Mutating a minibinder against a peroxiredoxin

The target was the thioredoxin-dependent peroxiredoxin of Cytophaga hutchinsonii.

Target sequence: MFFISSSVYAQTQLKAGDKAPAFSAKDQNGKIVSLTSFKGRKLVLYFYPKDNTPGCTKEACNLRDYKDTLAAQGYTILGVSTDDAFSHQQFIKQYNLPYDLLVDSDAAINKAYGVWVQKEREGKVFYGTARTTFIINESGVITKVIDAVKVDAHAEQILTK

Starting binder: GPLENVNEEDLMEMMEEYYRAMRRGDPDRAYRVQRKFLKKQGIEVPEEYLYEALDDIIEEYEDLYERIKRR

Co-folded model of the target and the binder:
């Protein structure tokens, strides 16, 4: 009997009150998107491991389903993974995602946010994205870090009651 | 390790069902298919880690699937 257990992933050192690290990268359509594009608006910046896995799909669809509710509280949604633009386009099309996905193919944004973590499975070491969401206010300041994402209830973790 | 030492016919069948579920937009079924396969191989995934664990290993199974298919 073998158990797949939670790896001890290094958690990001970023916390509420920290200035969000700058980024500049292409979205699924090749358009450059940067943190400064969101000045004056609140941002849900969510990092996920890979397009079109079941968990990443549930997370993306949950945020889609609550997009209007999130927008009513002033949030714009932006996803980040290391997948390429074509993969993002297919993921958006398949699930009718109404928000953009950044191409972080060299993991530079993942690293800047402290979510490019060492993972271990069966003694083999590899790197990947720790599923993490940063809530960033109108001034580019992180107001919340969600590192225990509930993929089927993620918008609930973001919305204020 | 145990994830790589799985029954190849069971893996191929699981991956075909997994891809079918994902193409139909049914990630819950994709998880059930993966979980059933892992249990058959003697690999336990605790409920609280299901989404994280299975999403993390699927790349490895996709690679293995493609290698077996090309033999």
């Amino acid at each position: 009997m073998f158990f797949i257990s939670s790896s001890v992933y290094a958690q990001t050192q970023l916390k509420a009150g920290d200035k969000a690290p700058a980024f500049s990268a292409k979205d699924q359509n090749g358009k450059i998107v940067s943190l400064t594009s969101f000045k004056g608006r609140k941002l849900v910046l969510y990092f996920y491991p890979k397009d079109n896995t079941p968990g990443c799909t549930k997370e993306a669809c949950n945020l889609r389903d609550y997009k209007d509710t999130l927008a009513a509280q002033g949030y714009t949604i932006l996803g980040v993974s290391t997948d390429d633009a074509f993969s993002h386009q297919q993921f958006i099309k398949q699930y009718n995602l109404p928000y953009d996905l950044l191409v972080d193919s060299d993991a530079a944004i993942n690293k800047a946010y402290g979510v490019w973590v060492q993972k271990e499975r069966e003694g083999k070491v590899f790197y990947g994205t720790a599923r993490t969401t940063f809530i960033i206010n109108e001034s580019g300041v992180i107001t919340k870090v969600i590192d225990a994402v509930k993929v089927d209830a993620h918008a609930e973790q973001i919305l204020t009651k | 390790g145990p994830l790589e030492n799985v029954n190849e016919e069971d893996l191929m069948e699981m991956m075909e069902e997994y891809y079918r579920a994902m193409r139909r937009g049914d990630p819950d079924r994709a998880y059930r298919v993966q979980r059933k396969f892992l249990k058959k191989q003697g690999i336990e995934v605790p409920e609280e880690y299901l989404y994280e664990a299975l999403d993390d290993i699927i790349e490895e199974y996709e690679d293995l699937y493609e290698r077996i298919k090309r033999r």

All structures and outcomes described here are unverified predictions from a structural model, not measurements.

1. The first round introduced E52->D/E60->V into the binder. E52 had lain against target Y9 and formed a salt bridge with target R131, while E60 had paired with target R121. The predicted outcome was a gain of affinity, and this became the working design. D52 kept the R131 bridge, whereas V60 only grazed target R121 and K124. The shorter acid evidently sufficed, but the contacts did not explain the gain.

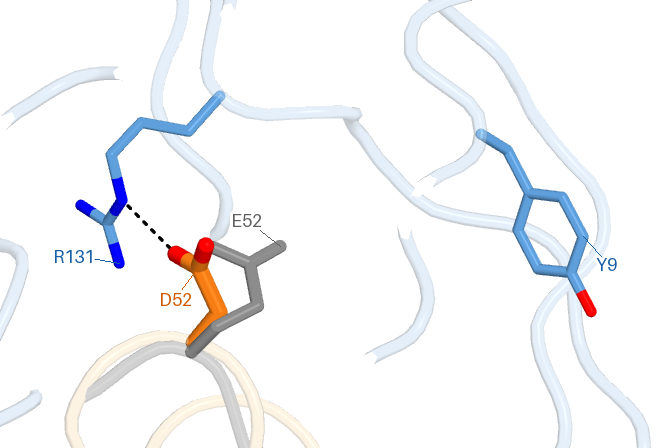
E52->D beside target Y9 and R131, with the old side chain gray, the new one orange and target residues blue. These views use one predicted model apiece and draw its polar contacts as dashes; the discussion ignores those that don't recur across predictions.

2. A53->V/D55->Q/I57->L changed the binder's third helix. A53 had grazed target I4 and R121, and I57 had touched R121 and E122. D55 had hydrogen-bonded to target T53 and the G55 and C56 backbone, and paired with R131. The mutations improved predicted binding and were carried forward. V53 packed against target I4 and R121, L57 kept R121, and Q55 retained the T53 bond while reaching P49. Fuller nonpolar packing may have outweighed the lost polar contacts.

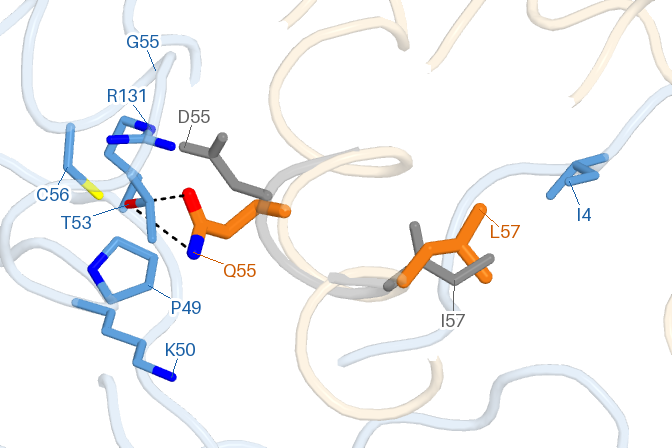
D55->Q and I57->L with target I4, P49, T53, G55, C56 and R131.

3. D52->G/L57->V replaced the binder's partners for target R131 and R121, respectively. Compared with the working design, the pair produced looser predicted binding. Neither new residue held a steady target contact, probably because glycine has no charge to offer and valine has less reach than leucine.

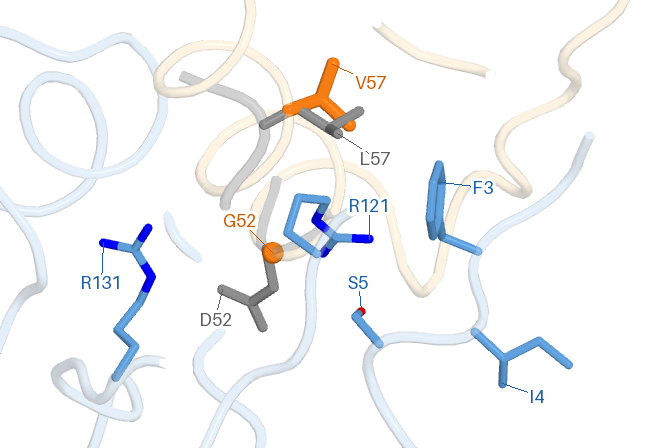
D52->G and L57->V near target I4, R121 and R131.

4. In L57->M/E59->K, the original residues had rested on target R121 and F126, respectively. The predicted outcome was a loss of affinity. M57 shifted to target I4, K59 barely reached F126, and binder E62 lost its bridge to target K50. A new positive charge may have been unwelcome near that lysine, although the shift at 57 could also have contributed.

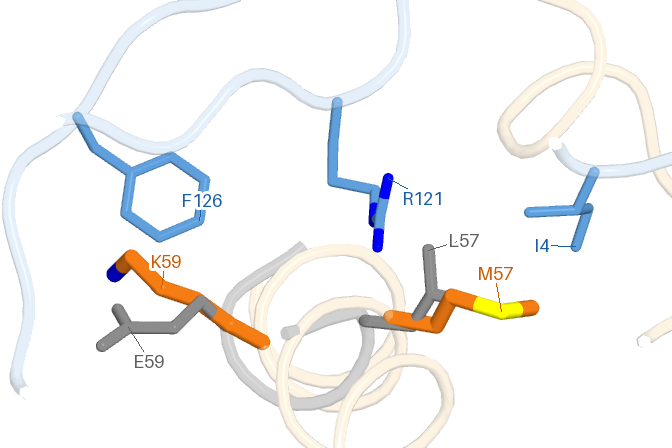
L57->M and E59->K with target I4, R121 and F126.

5. Next came P2->R/R23->Q/Q55->L. Binder P2 had touched target F2 and E122, R23 had made a backbone hydrogen bond to target Q94, and Q55 had bonded to target T53. These mutations impaired modelled binding. R2 touched only F2, Q23 preserved its bond, and L55 packed against target P49 and T53 without hydrogen-bonding. Losing that polar anchor was one plausible cost; binder V53 and L57 also lost packing.

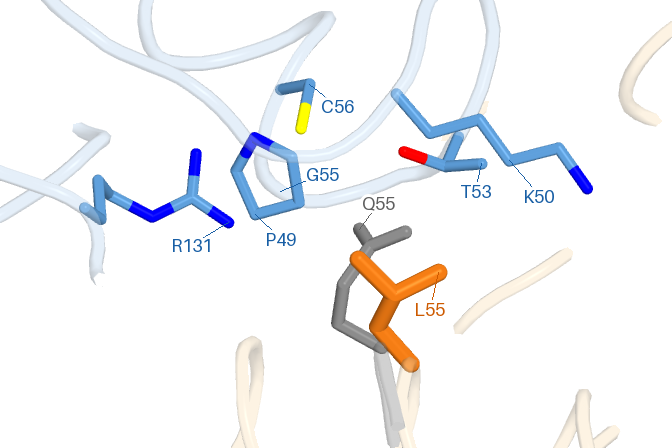
Q55->L among target P49, K50, T53 and R131.

6. Before A30->R/P46->K/E62->D, binder A30 had sat against target P54, P46 had brushed target I4, and E62 had paired with target K50. The variant was predicted to bind far more loosely than the working design, and no reliable complex emerged. Arginine may have been too large for alanine's place against P54, but any of the three could have been responsible.

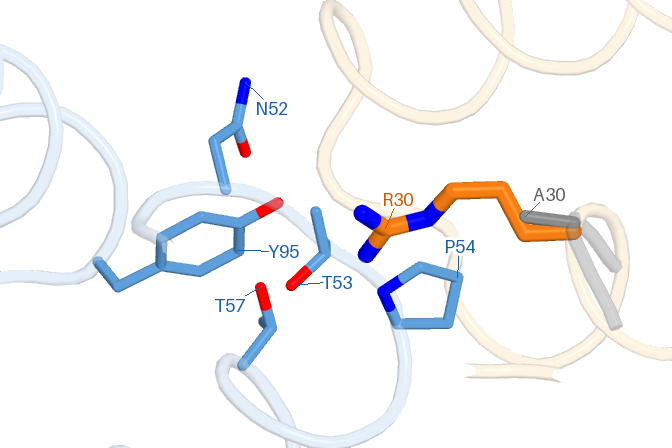
A30->R laid onto the earlier pose, near target T53, P54, T57 and Y95.

7. P2->G/Q55->D removed the proline touching target F2 and E122 and restored the original aspartate in place of the glutamine at target P49 and T53. Predicted affinity was essentially unchanged, so the working design stayed. G2 made a backbone hydrogen bond to target E122, and D55 recovered its bonds to the G55 and C56 backbone and its R131 bridge. Either polar residue seemed workable at 55, both bonding to T53.

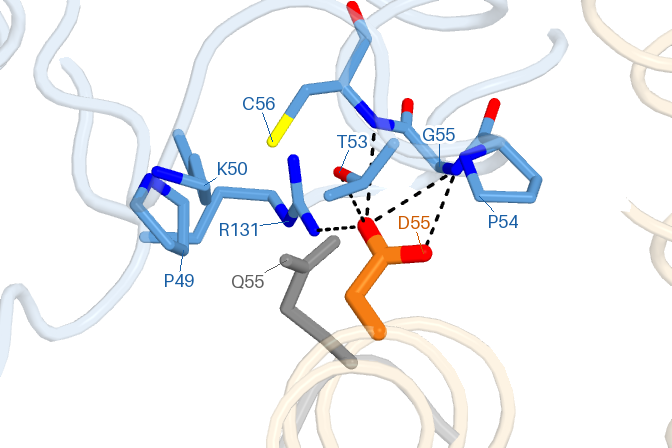
Q55->D with target T53, G55, C56 and R131.

8. P27->W/I43->M altered a binder proline that had lain against target P54, T57 and K58, and an isoleucine that had touched target I4. The pair severely impaired predicted binding. W27 exchanged K58 for target Y95, M43 moved to target F2, and backbone bonds from binder M22 to target Q94 and binder E44 to target I4 disappeared. The bulky indole may have disturbed a close fit, though I43->M could have shared the blame.

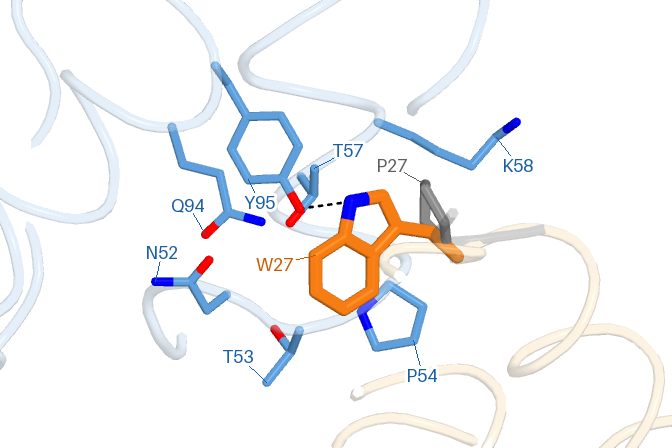
P27->W beside target P54, T57, K58 and Y95.

9. D52->H/L57->A revisited the binder residues contacting target R131 and R121. Modelled binding was looser than that of the working design. H52 merely grazed target D147, and A57 made no steady contact. As in round 3, losing the acid and shortening the leucine together probably gave up useful contacts with the two arginines.

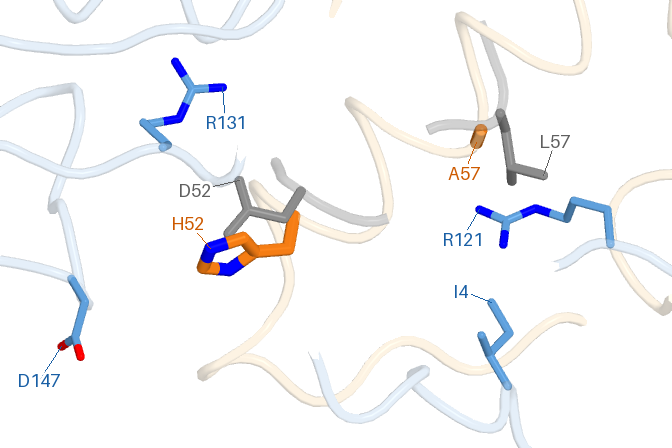
D52->H and L57->A near target R121, R131 and D147.

10. In Y18->H/E44->D/P46->A, binder Y18 had touched target P54 and P46 had brushed target I4. E44 had packed against target M1 and F3 and made backbone bonds to F2 and I4. The predicted outcome was no appreciable change in affinity, and the mutations were not kept. H18 still touched P54, D44 kept both backbone bonds, and A46 added another to I4. Main-chain pairing probably made this loop tolerant of these substitutions.

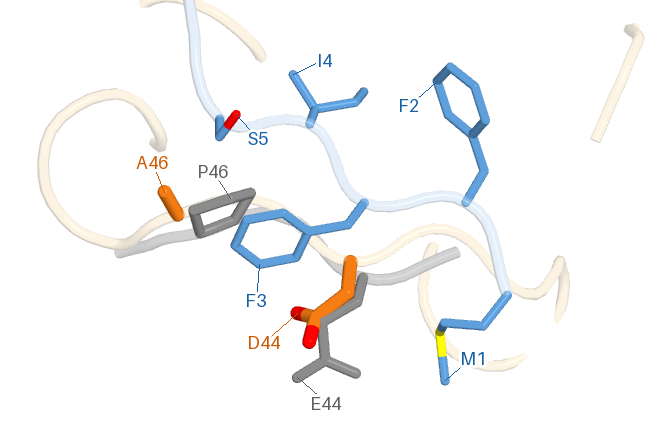
E44->D and P46->A along target M1, F2, F3, I4 and S5.

11. P27->M/D52->Y/E62->A replaced the binder proline against target P54, T57 and K58, and the acids paired with target R131 and K50. The mutations greatly weakened predicted binding, leaving the model unable to place the binder with confidence. Removing two salt bridges and a compact, rigid contact at once probably cost too much, though their shares could not be separated.

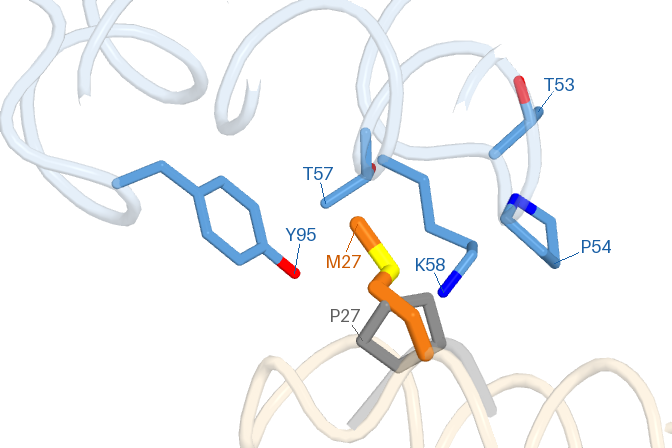
P27->M laid onto the earlier pose, beside target P54, T57 and K58.

12. P2->V/L50->A changed the binder proline touching target F2 and E122 and a third-helix leucine with no steady target contact. The pair produced far tighter predicted binding and became the working design. V2 made a backbone hydrogen bond to target E122, while A50 still made no steady contact. Binder Y49 gained a bond to the target I4 backbone, Y51 reached target P54, and V53 reached target S6. G2 had made a similar E122 bond in round 7 without net benefit, so that bond alone was an unlikely explanation. The smaller A50 may have let its neighbors settle closer, but neither mutation was tested alone.

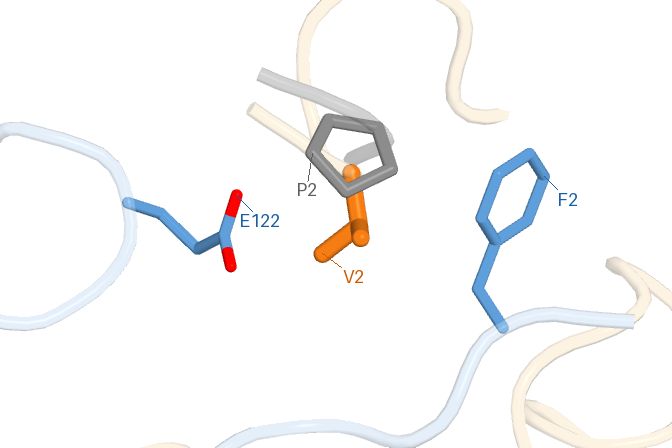
P2->V with target F2 and E122.

13. Y18->F/E44->K altered the binder tyrosine on target P54 and the glutamate running along target M1 to I4. The predicted outcome was a loss of affinity. Both new residues kept their predecessors' contacts, although binder P46 lost target F3 and D56 lost its bond to target S7. The contacts did not reveal whether the missing hydroxyl or the reversed charge was at fault.

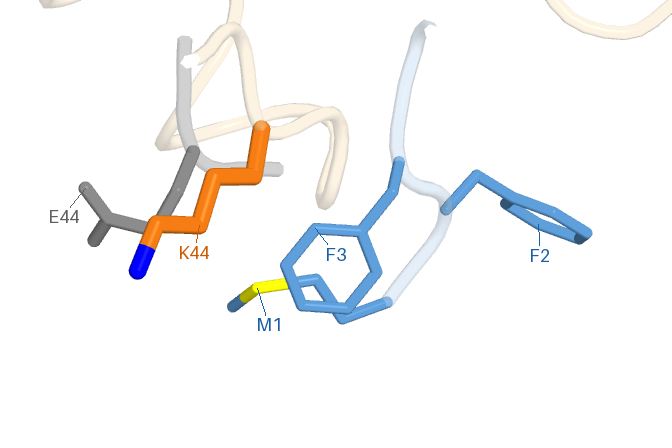
E44->K beside target M1, F2 and F3.

14. Before P27->S/Y51->I/D56->E, binder P27 had touched target P54 and T57, and Y51 had spanned target P54, G55, K58 and V151. D56 had hydrogen-bonded to target S7 and Y9 and paired with K119. The mutations sharply impaired modelled binding. S27 exchanged T57 for K58, I51 retained only V151, and E56 switched its bridge to target R121. Losing the broad aromatic contact was a likely cost, and all three variants lacking P27 had now fared very poorly.

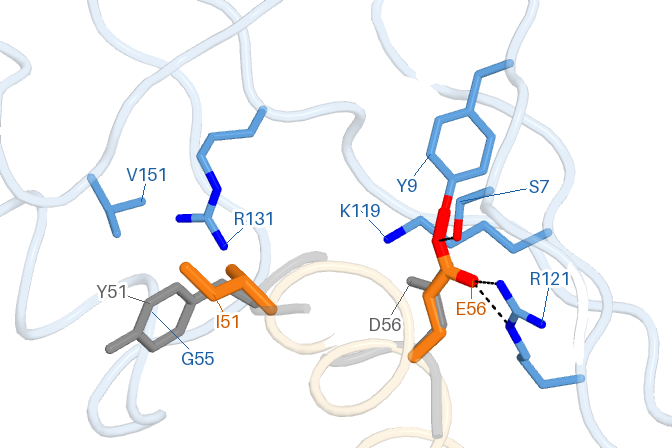
Y51->I and D56->E with target S7, Y9, G55, K119, R121 and V151.

15. G25->W/D52->F/E59->K replaced a binder loop glycine grazing target Q94 and Y95, the acid paired with target R131, and the glutamate on target F126. Predicted binding was far looser than that of the working design, with no dependable arrangement of the complex. Tryptophan may have crowded or strained the loop, while the other two mutations removed negative charge facing a basic surface.

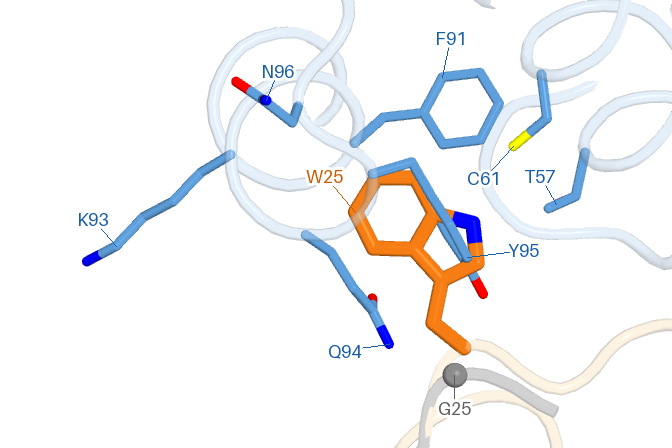
G25->W laid onto the earlier pose, near target K93, Q94 and Y95.

16. In L3->K/D56->T, binder L3 had packed against target E122 and bonded to it through the backbone, while D56 had engaged target S7, Y9 and K119. The predicted outcome was a loss of affinity. K3 made no steady contact, and T56 touched target K119, R121 and F126 without the former polar bonds. Together with round 14, this suggested that both aspartate's charge and its length suited position 56.

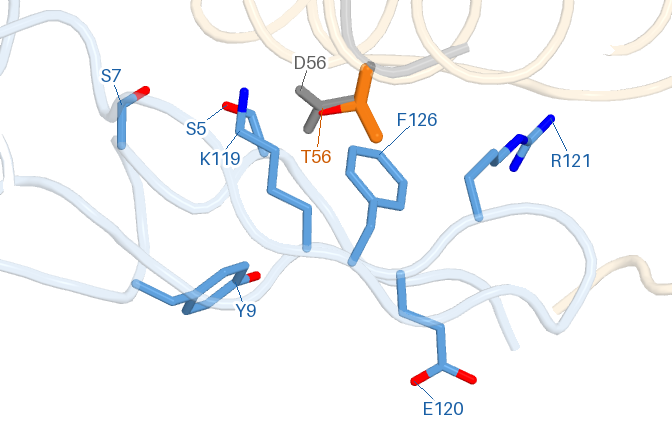
D56->T among target S7, Y9, K119, R121 and F126.

The best design was that of round 12, which carried P2->V/L50->A/E52->D/A53->V/D55->Q/I57->L/E60->V and was predicted to bind far more tightly than the starting binder.

Final binder: GVLENVNEEDLMEMMEEYYRAMRRGDPDRAYRVQRKFLKKQGIEVPEEYAYDVLQDLIEVYEDLYERIKRR

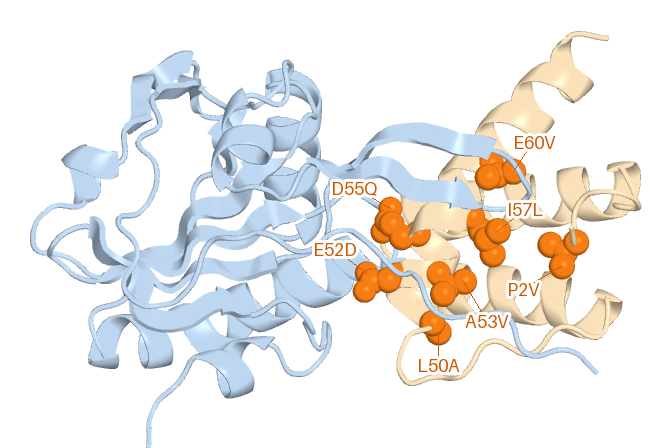
The final complex, with the target pale blue, the binder pale orange and side chains that differ from the start as orange spheres.

For this target, the predictions favored acidic binder residues facing basic ones: D52 for target R131, D56 for K119 and E62 for K50. Around the target's P54, they favored a compact proline at binder position 27 and a broad tyrosine at 51, supported by Y18 and M22. Position 55 suited glutamine or aspartate, either of which could hydrogen-bond to target T53. Binder V53 and L57 supplied nonpolar packing against target R121, while the loop around 44 paired its backbone with target F2 and I4. The largest predicted gain came with valine at 2 and alanine at 50 together.

The predictions disfavored variants that replaced P27, removed the acid at 52, altered D56, exchanged L57 for valine, alanine or methionine, put lysine at 3, 44 or 59, or added bulk at 25 or 30. Because every round combined mutations, these preferences remained inferences about individual positions.